The target is a lysozyme from Alteromonadales.

Target sequence: MAVLTEQGLQMLKEQLLRYEGLSLKPYQCTQGKVTIGIGRNLTDRGITLEEANFLLSNDIKDVLVQVSSNISVFNTLNEARKLILLDMAFNLGVAGLTKFKKMIAALEGQNYEDAAREMLDSRWANQVGHRAKELAEKMIEG

Starting minibinder sequence: DDLVIRMVAEIINELYAESEANGFSPERKRERRRVLQRVARMNSPEDFRALARQIPPPFGRIVLRVVDRLQ

The predicted pose of the binder on its target:
Amino acid sequence: MAVLTEQGLQMLKEQLLRYEGLSLKPYQCTQGKVTIGIGRNLTDRGITLEEANFLLSNDIKDVLVQVSSNISVFNTLNEARKLILLDMAFNLGVAGLTKFKKMIAALEGQNYEDAAREMLDSRWANQVGHRAKELAEKMIEG
Amino acid sequence: DDLVIRMVAEIINELYAESEANGFSPERKRERRRVLQRVARMNSPEDFRALARQIPPPFGRIVLRVVDRLQ
């Protein structure tokens, strides 16, 4: 017989879920460790590089769909400018990006210098500093 | 996975091109949004193929076309 049968693995998964619970948000376990998922000790174990890349892939797919669905001008931009909006949405959330009304209006008019100015004239730009300057330069260059 | 992300990007592109060419009603645009929300959760070409069998035309055809082209 195999060392761990399909049935045994399923029993183990169900037992771990029952004892550890499921949390899609971080919480502190009884030992004070930041924990997530089904008993994953983030404080001591963190996540692996493979897990981090999986999260990033999911997050990029989500941002792609949300930006394309909620900011129609995104679909008309060249790749360089699409990447800028995706970067901003990844940082701010799509809801935050939709509040850049003047930037979006400038993009609709293909006025990329105005769009870059509106990016920099924001609380976001003050918070992220050099990142915003680089993205604004790329917005102009295209 | 890079291939899966590129499939999502191409599905988006094809769905918006279809809307441009054929003019989607407000109901069809809401359907597109629902389809895209599911697309974002797919993790393999097989997931996209299974999805395509569950969604109405023209969306299923478009999804399969992208998967076939990029795989």

All structures and changes in binding described here are predicted, not measured.

## Variant 1: I5V/Y16H

Predicted affinity after I5V/Y16H stands above that of the starting design. Both changes shrink side chains on the binder's first helix. Val5 keeps Ile5's packing against target Ser57 but gives up Ile60. His16 still rests on target Asn75, without Tyr16's packing and backbone hydrogen bond at Ser68. Meanwhile, the backbone of binder Ala40 gains a hydrogen bond to target Lys61. Smaller side chains may let the binder settle better, though neither change can be credited alone. Both are carried forward.

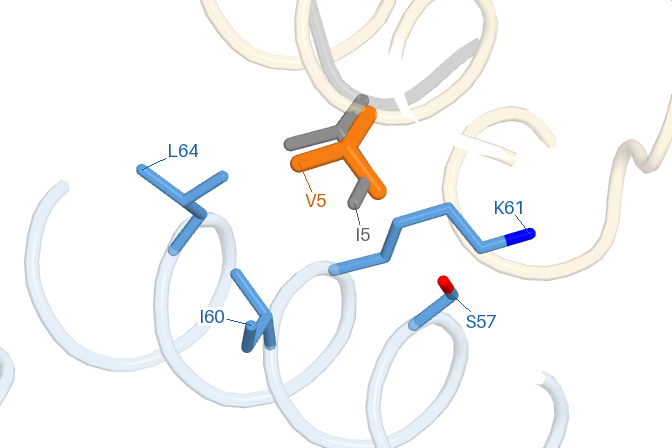
I5V beside target Ser57, Ile60, Lys61 and Leu64, with the old side chain in gray, the new one in orange and target residues in blue. These views use one predicted model apiece and draw its polar contacts as dashes; the description keeps to bonds found in a majority of the models.

## Variant 2: I12V/N43Q

On this prediction, I12V/N43Q would make binding stronger than in the best design so far. In the first helix, Ile12 packs against target Leu64 and Val65, whereas Val12 only grazes Val65, Ser68 and Asn75. In the loop after the second helix, Gln43 stays against target Phe54, but its longer side chain hydrogen-bonds to Asn58 in place of Lys61. Binder Val5 also picks up packing against Lys61. Both changes are kept.

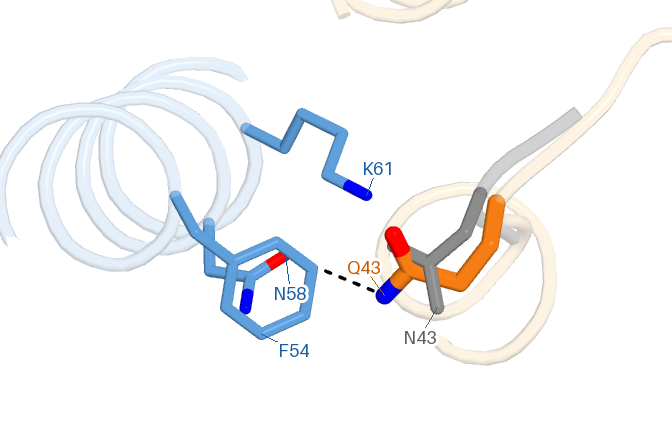
N43Q with target Phe54, Asn58 and Lys61.

## Variant 3: Q43N

Per the model, Q43N probably impairs recognition of the target. This reversal preserves packing on target Phe54 and returns the hydrogen bond from Asn58 to Lys61. Because Val12 stays in place, the comparison isolates position 43. Glutamine appears to suit it better, plausibly because an extra methylene brings the amide within reach of Asn58. Gln43 is retained.

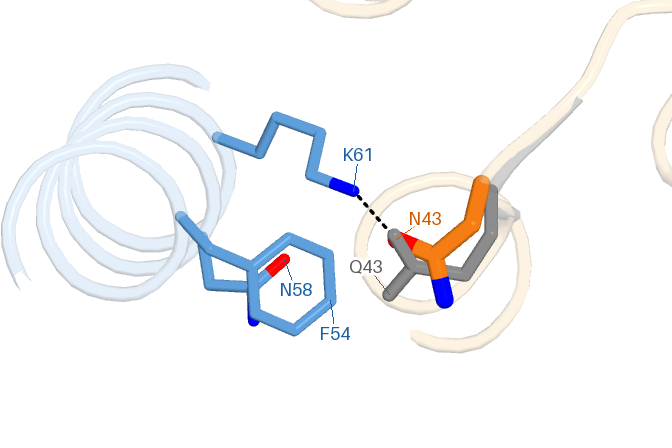
Q43N with target Phe54, Asn58 and Lys61.

## Variant 4: A9R/R41Y

The A9R/R41Y variant gives a large predicted loss of affinity. In the best design so far, Ala9 of the first helix packs against target Leu64, and Arg41 of the second only brushes Lys61. The variant cannot be placed reliably on the target, so its contacts are unknown. A long, charged arginine may fit poorly against leucine, but the tyrosine could also be responsible. Neither change is kept.

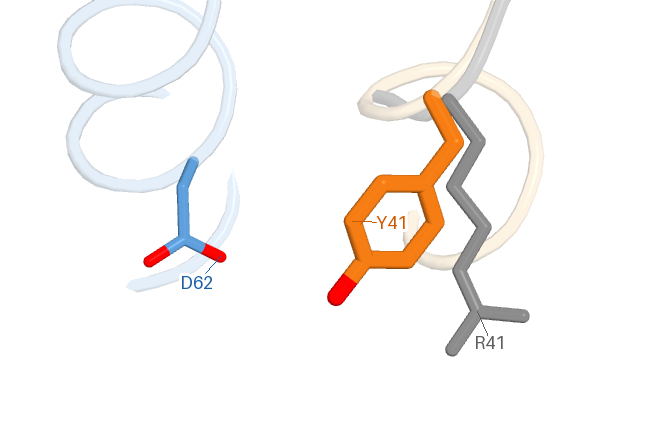
R41Y near target Asp62, with the variant overlaid on the earlier design's pose.

## Variant 5: V4D/V12S

If V4D/V12S is engineered into this binder, the target is expected to find it a looser partner. Val4, in the first helix, is only lightly in contact with target Lys61, while Asp4 packs against it and forms a salt bridge. Ser12 replaces valine's glancing contacts with a hydrogen bond to target Ser68. These polar interactions may not repay the cost of shedding water, and both valines are retained.

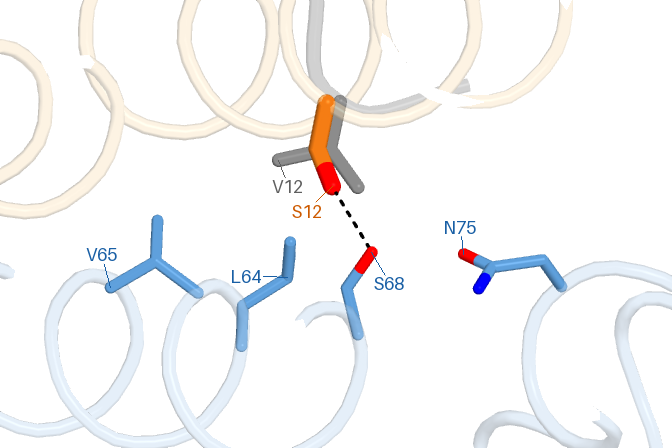
V12S with target Leu64, Val65, Ser68 and Asn75.

## Variant 6: Q43E

For Q43E, the predicted outcome is a large loss of affinity. Glu43 still lies against target Phe54, but the hydrogen bond to Asn58 disappears, as does the packing of binder Val5 on Lys61. Glutamate is close to glutamine in shape, yet it carries a negative charge and its side chain cannot donate a hydrogen bond. The neutral amide therefore seems to matter as well as the length, and Gln43 stays.

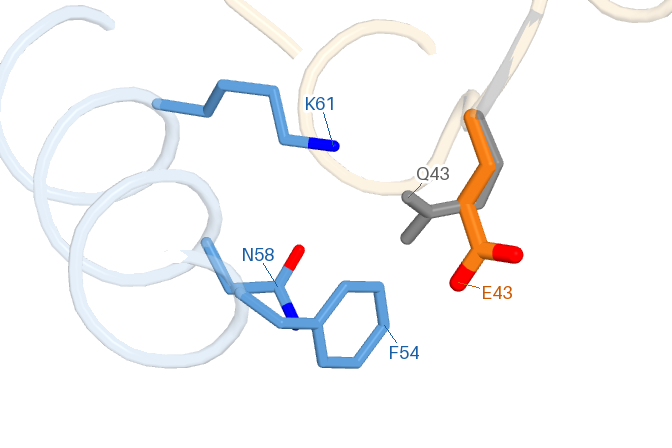
Q43E with target Phe54, Asn58 and Lys61.

## Variant 7: D1V/A9L

Modelled affinity after D1V/A9L stands below that of the best design so far. The binder's N-terminal Asp1 grazes target Ser57, while Val1 makes no lasting contact. Leu9 packs against target Leu64, as alanine does. Elsewhere, binder Val8 reaches Leu64, and binder Asn13 and Gln43 gain hydrogen bonds to target Lys82 and Lys61, respectively. These added contacts do not explain the decline, and both changes are dropped.

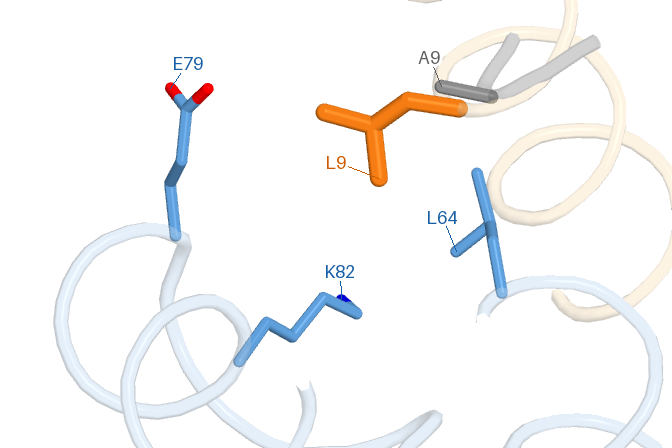
A9L with target Leu64, Glu79 and Lys82.

## Variant 8: A40F

On this prediction, A40F would make binding much weaker. Ala40, on the binder's second helix, packs against target Lys61 and Val65. With phenylalanine there, no dependable bound arrangement emerges. The likely explanation is steric: where a methyl group already meets the target, an aromatic ring has little room and could push the helices apart. Ala40 is retained.

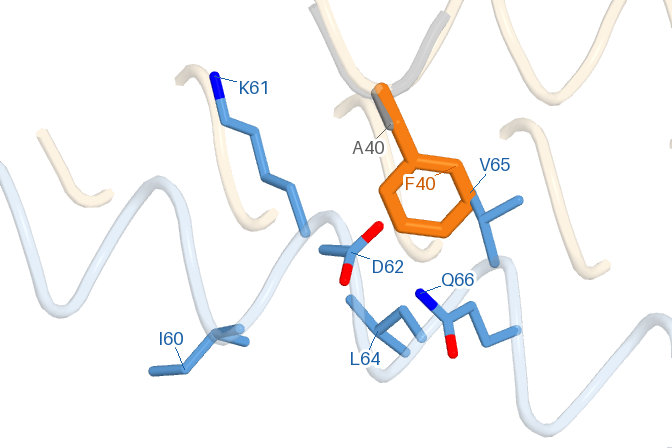
A40F among target Ile60, Lys61, Asp62, Leu64, Val65 and Gln66, with the variant overlaid on the earlier design's pose.

## Variant 9: V5M

Per the model, V5M probably impairs recognition of the target severely. Met5 keeps valine's packing on target Ser57 and Lys61 and extends to Ile60. Binder Val12 gains packing on Leu64 and His16 a hydrogen bond to Ser68, but Ala9 loses its contact with Leu64. This redistribution suggests that the longer side chain shifts how the first helix sits, at a cost the new contacts cannot offset. Val5 stays.

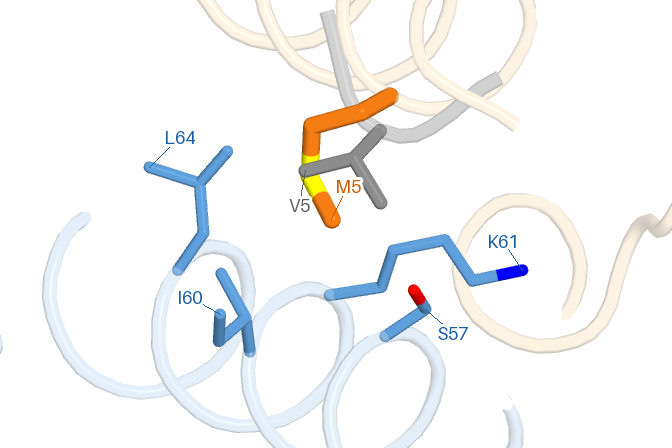
V5M with target Ser57, Ile60, Lys61 and Leu64.

## Variant 10: V8A/A9D

The V8A/A9D variant brings a steep fall in predicted affinity. These neighbours in the first helix normally pack against the target, Val8 on Lys61 and Ala9 on Leu64, and the variant's position on the target is uncertain. Alanine offers less surface to the lysine's hydrocarbon stem, while aspartate would put a charge beside a nonpolar leucine. Either could account for the result, and neither is kept.

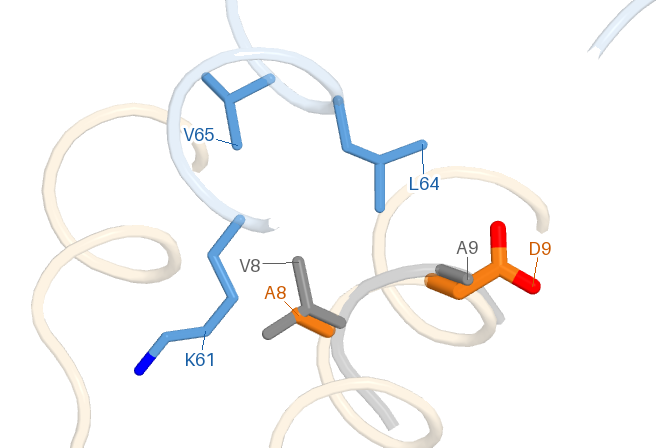
V8A/A9D with target Lys61, Leu64 and Val65.

## Variant 11: H16E/A40S

If H16E/A40S is introduced, the target is expected to find the binder a far looser partner. His16 in the best design so far packs against target Ser68 and Asn75, whereas Glu16 retains only Asn75. Ser40 keeps alanine's contacts with target Lys61 and Val65 but brings a hydroxyl to a largely nonpolar spot. The lost ring packing, the poorly accommodated hydroxyl or both may be responsible. The pair is discarded.

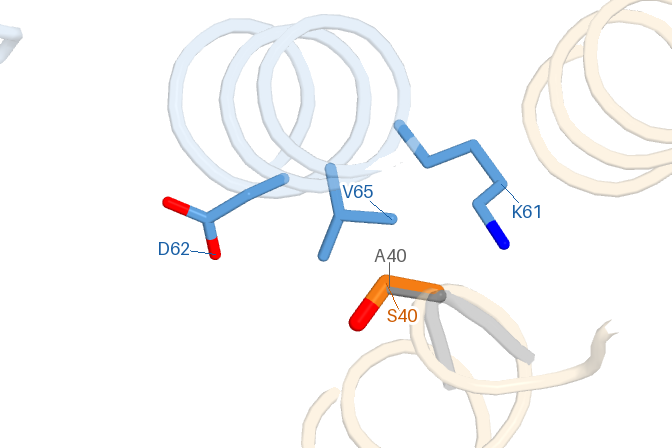
A40S with target Lys61, Asp62 and Val65.

## Variant 12: D1T/V5Y

For D1T/V5Y, the computed outcome is a large loss of affinity. Asp1 has only a marginal contact with target Ser57, while Val5 packs against Ser57 and Lys61. The model cannot settle on a placement for this variant. Crowding by tyrosine would agree with the methionine result at position 5, although a contribution from Thr1 cannot be excluded. Neither change is carried forward.

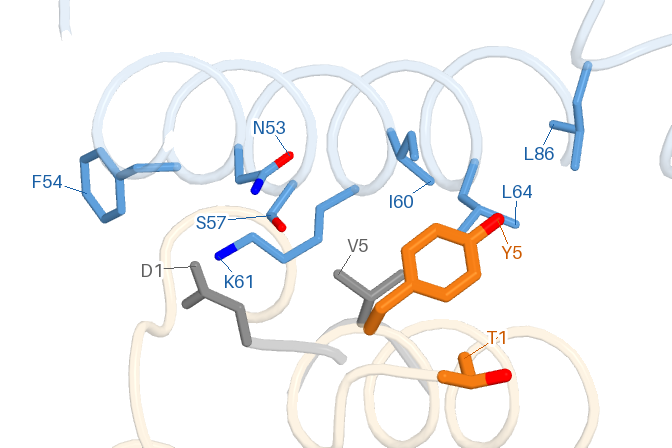
D1T/V5Y near target Phe54, Ser57, Ile60, Lys61 and Leu64, with the variant overlaid on the earlier design's pose.

## Variant 13: A40E/Q43L

Predicted affinity after A40E/Q43L stands far below that of the best design so far. Glu40 still packs against target Lys61 and Val65, with a backbone hydrogen bond to Lys61, but its carboxylate lies close to the like charge of target Asp62. Leu43 covers target Phe54 but cannot reproduce glutamine's hydrogen bond to Asn58. Binder Val5 also loses Lys61. Repulsion and the missing bond are both plausible causes, and both changes are dropped.

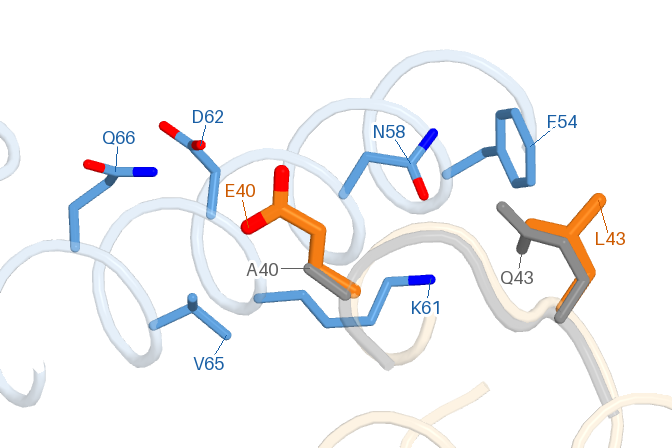
A40E/Q43L with target Phe54, Asn58, Lys61, Asp62, Val65 and Gln66.

## Variant 14: V8Q/Q43E

On this prediction, V8Q/Q43E would greatly weaken binding. It replaces the valine that packs on target Lys61 and the glutamine that meets Phe54 and Asn58, and no trustworthy complex is obtained. Q43E alone already causes a large predicted loss, so this variant says little about Gln8 beyond its failure to compensate. Val8 and Gln43 remain.

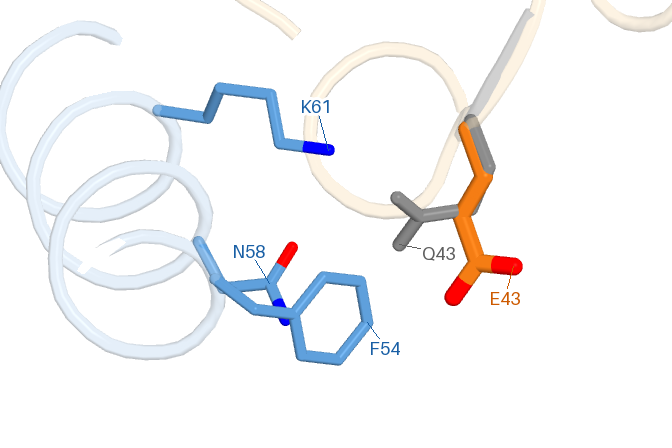
Q43E with target Phe54, Asn58 and Lys61, with the variant overlaid on the earlier design's pose.

## Variant 15: V12L

Per the model, V12L probably does serious harm to recognition of the target. Where Val12 only skims the surface, Leu12 packs against target Leu64, Val65 and Ser68. Binder Val4 gains packing on Lys61, but Ala9 loses Leu64, as it does with V5M. The bulkier side chain may prop the first helix away from its preferred seat, so fuller packing at one position need not improve the whole interface. Val12 is retained.

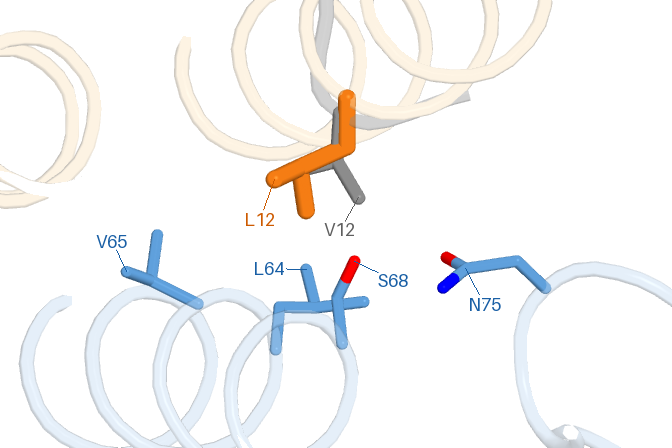
V12L with target Leu64, Val65, Ser68 and Asn75.

## Variant 16: R33N

The R33N variant gives a predicted gain of affinity. On the second helix, Arg33 packs against target Ser69 and hydrogen-bonds to its backbone. The shorter, neutral Asn33 gives up that packing and hydrogen-bonds to the serine itself, while binder His16 gains a hydrogen bond to target Ser68. A compact amide may suit this polar patch because it has less flexibility to lose on binding and no charge to desolvate. The change is kept.

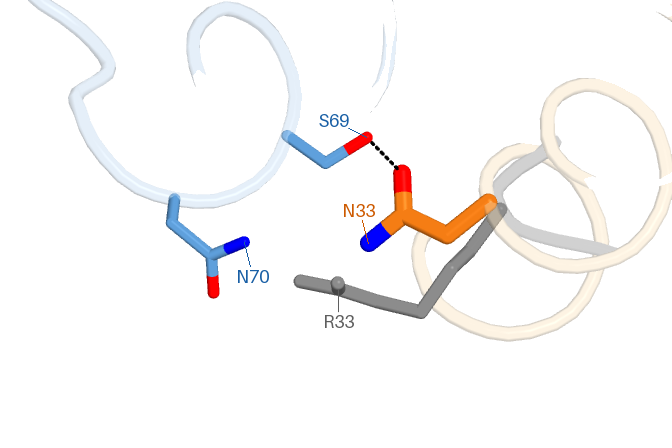
R33N with target Ser69 and Asn70.

## Final design and target preferences

The best design overall is variant 16, which carries I5V/I12V/Y16H/R33N/N43Q. Its predicted binding is far stronger than that of the starting design, and its interface is modelled with confidence.

Final sequence: DDLVVRMVAEIVNELHAESEANGFSPERKRERNRVLQRVARMQSPEDFRALARQIPPPFGRIVLRVVDRLQ

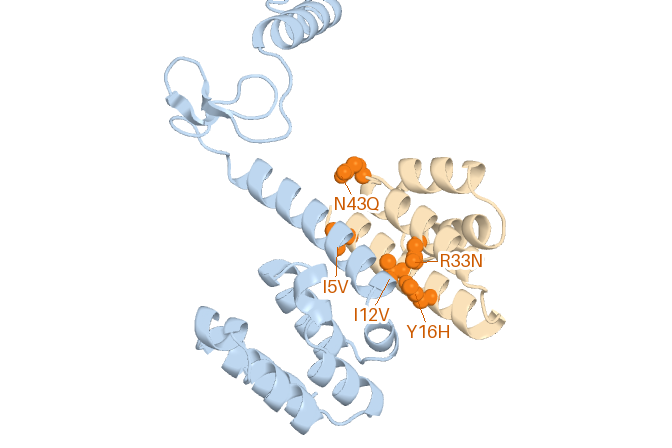
The whole final complex, with the target in pale blue, the binder in pale orange and side chains that differ from the start as orange spheres.

The predictions favor compact nonpolar side chains at the centre of this helical target surface. On the binder's first helix, Val5 meets target Ser57 and Lys61, Val8 meets Lys61, Ala9 meets Leu64 and Val12 meets Val65. From the second helix, Leu36 covers Val65 and Ala40 fits against Lys61 and Val65. The backbones of binder Ala40 and Met42 also hydrogen-bond to Lys61, although Leu36 and Met42 are never varied.

Around this centre, the predictions favor neutral polar side chains. Binder Gln43 packs on target Phe54 and hydrogen-bonds to Asn58, and Asn33 bonds to Ser69. His16, introduced only alongside another change, bonds to Ser68 and rests on Asn75.

The clearest things to avoid, each supported by a single change, are added bulk at binder positions 5, 12 and 40 and a shorter or acidic side chain at 43. Charge at position 9 or 40 also looks unfavorable, though that evidence comes from paired changes. Throughout, the predictions appear to reward a good overall fit more than additional contacts.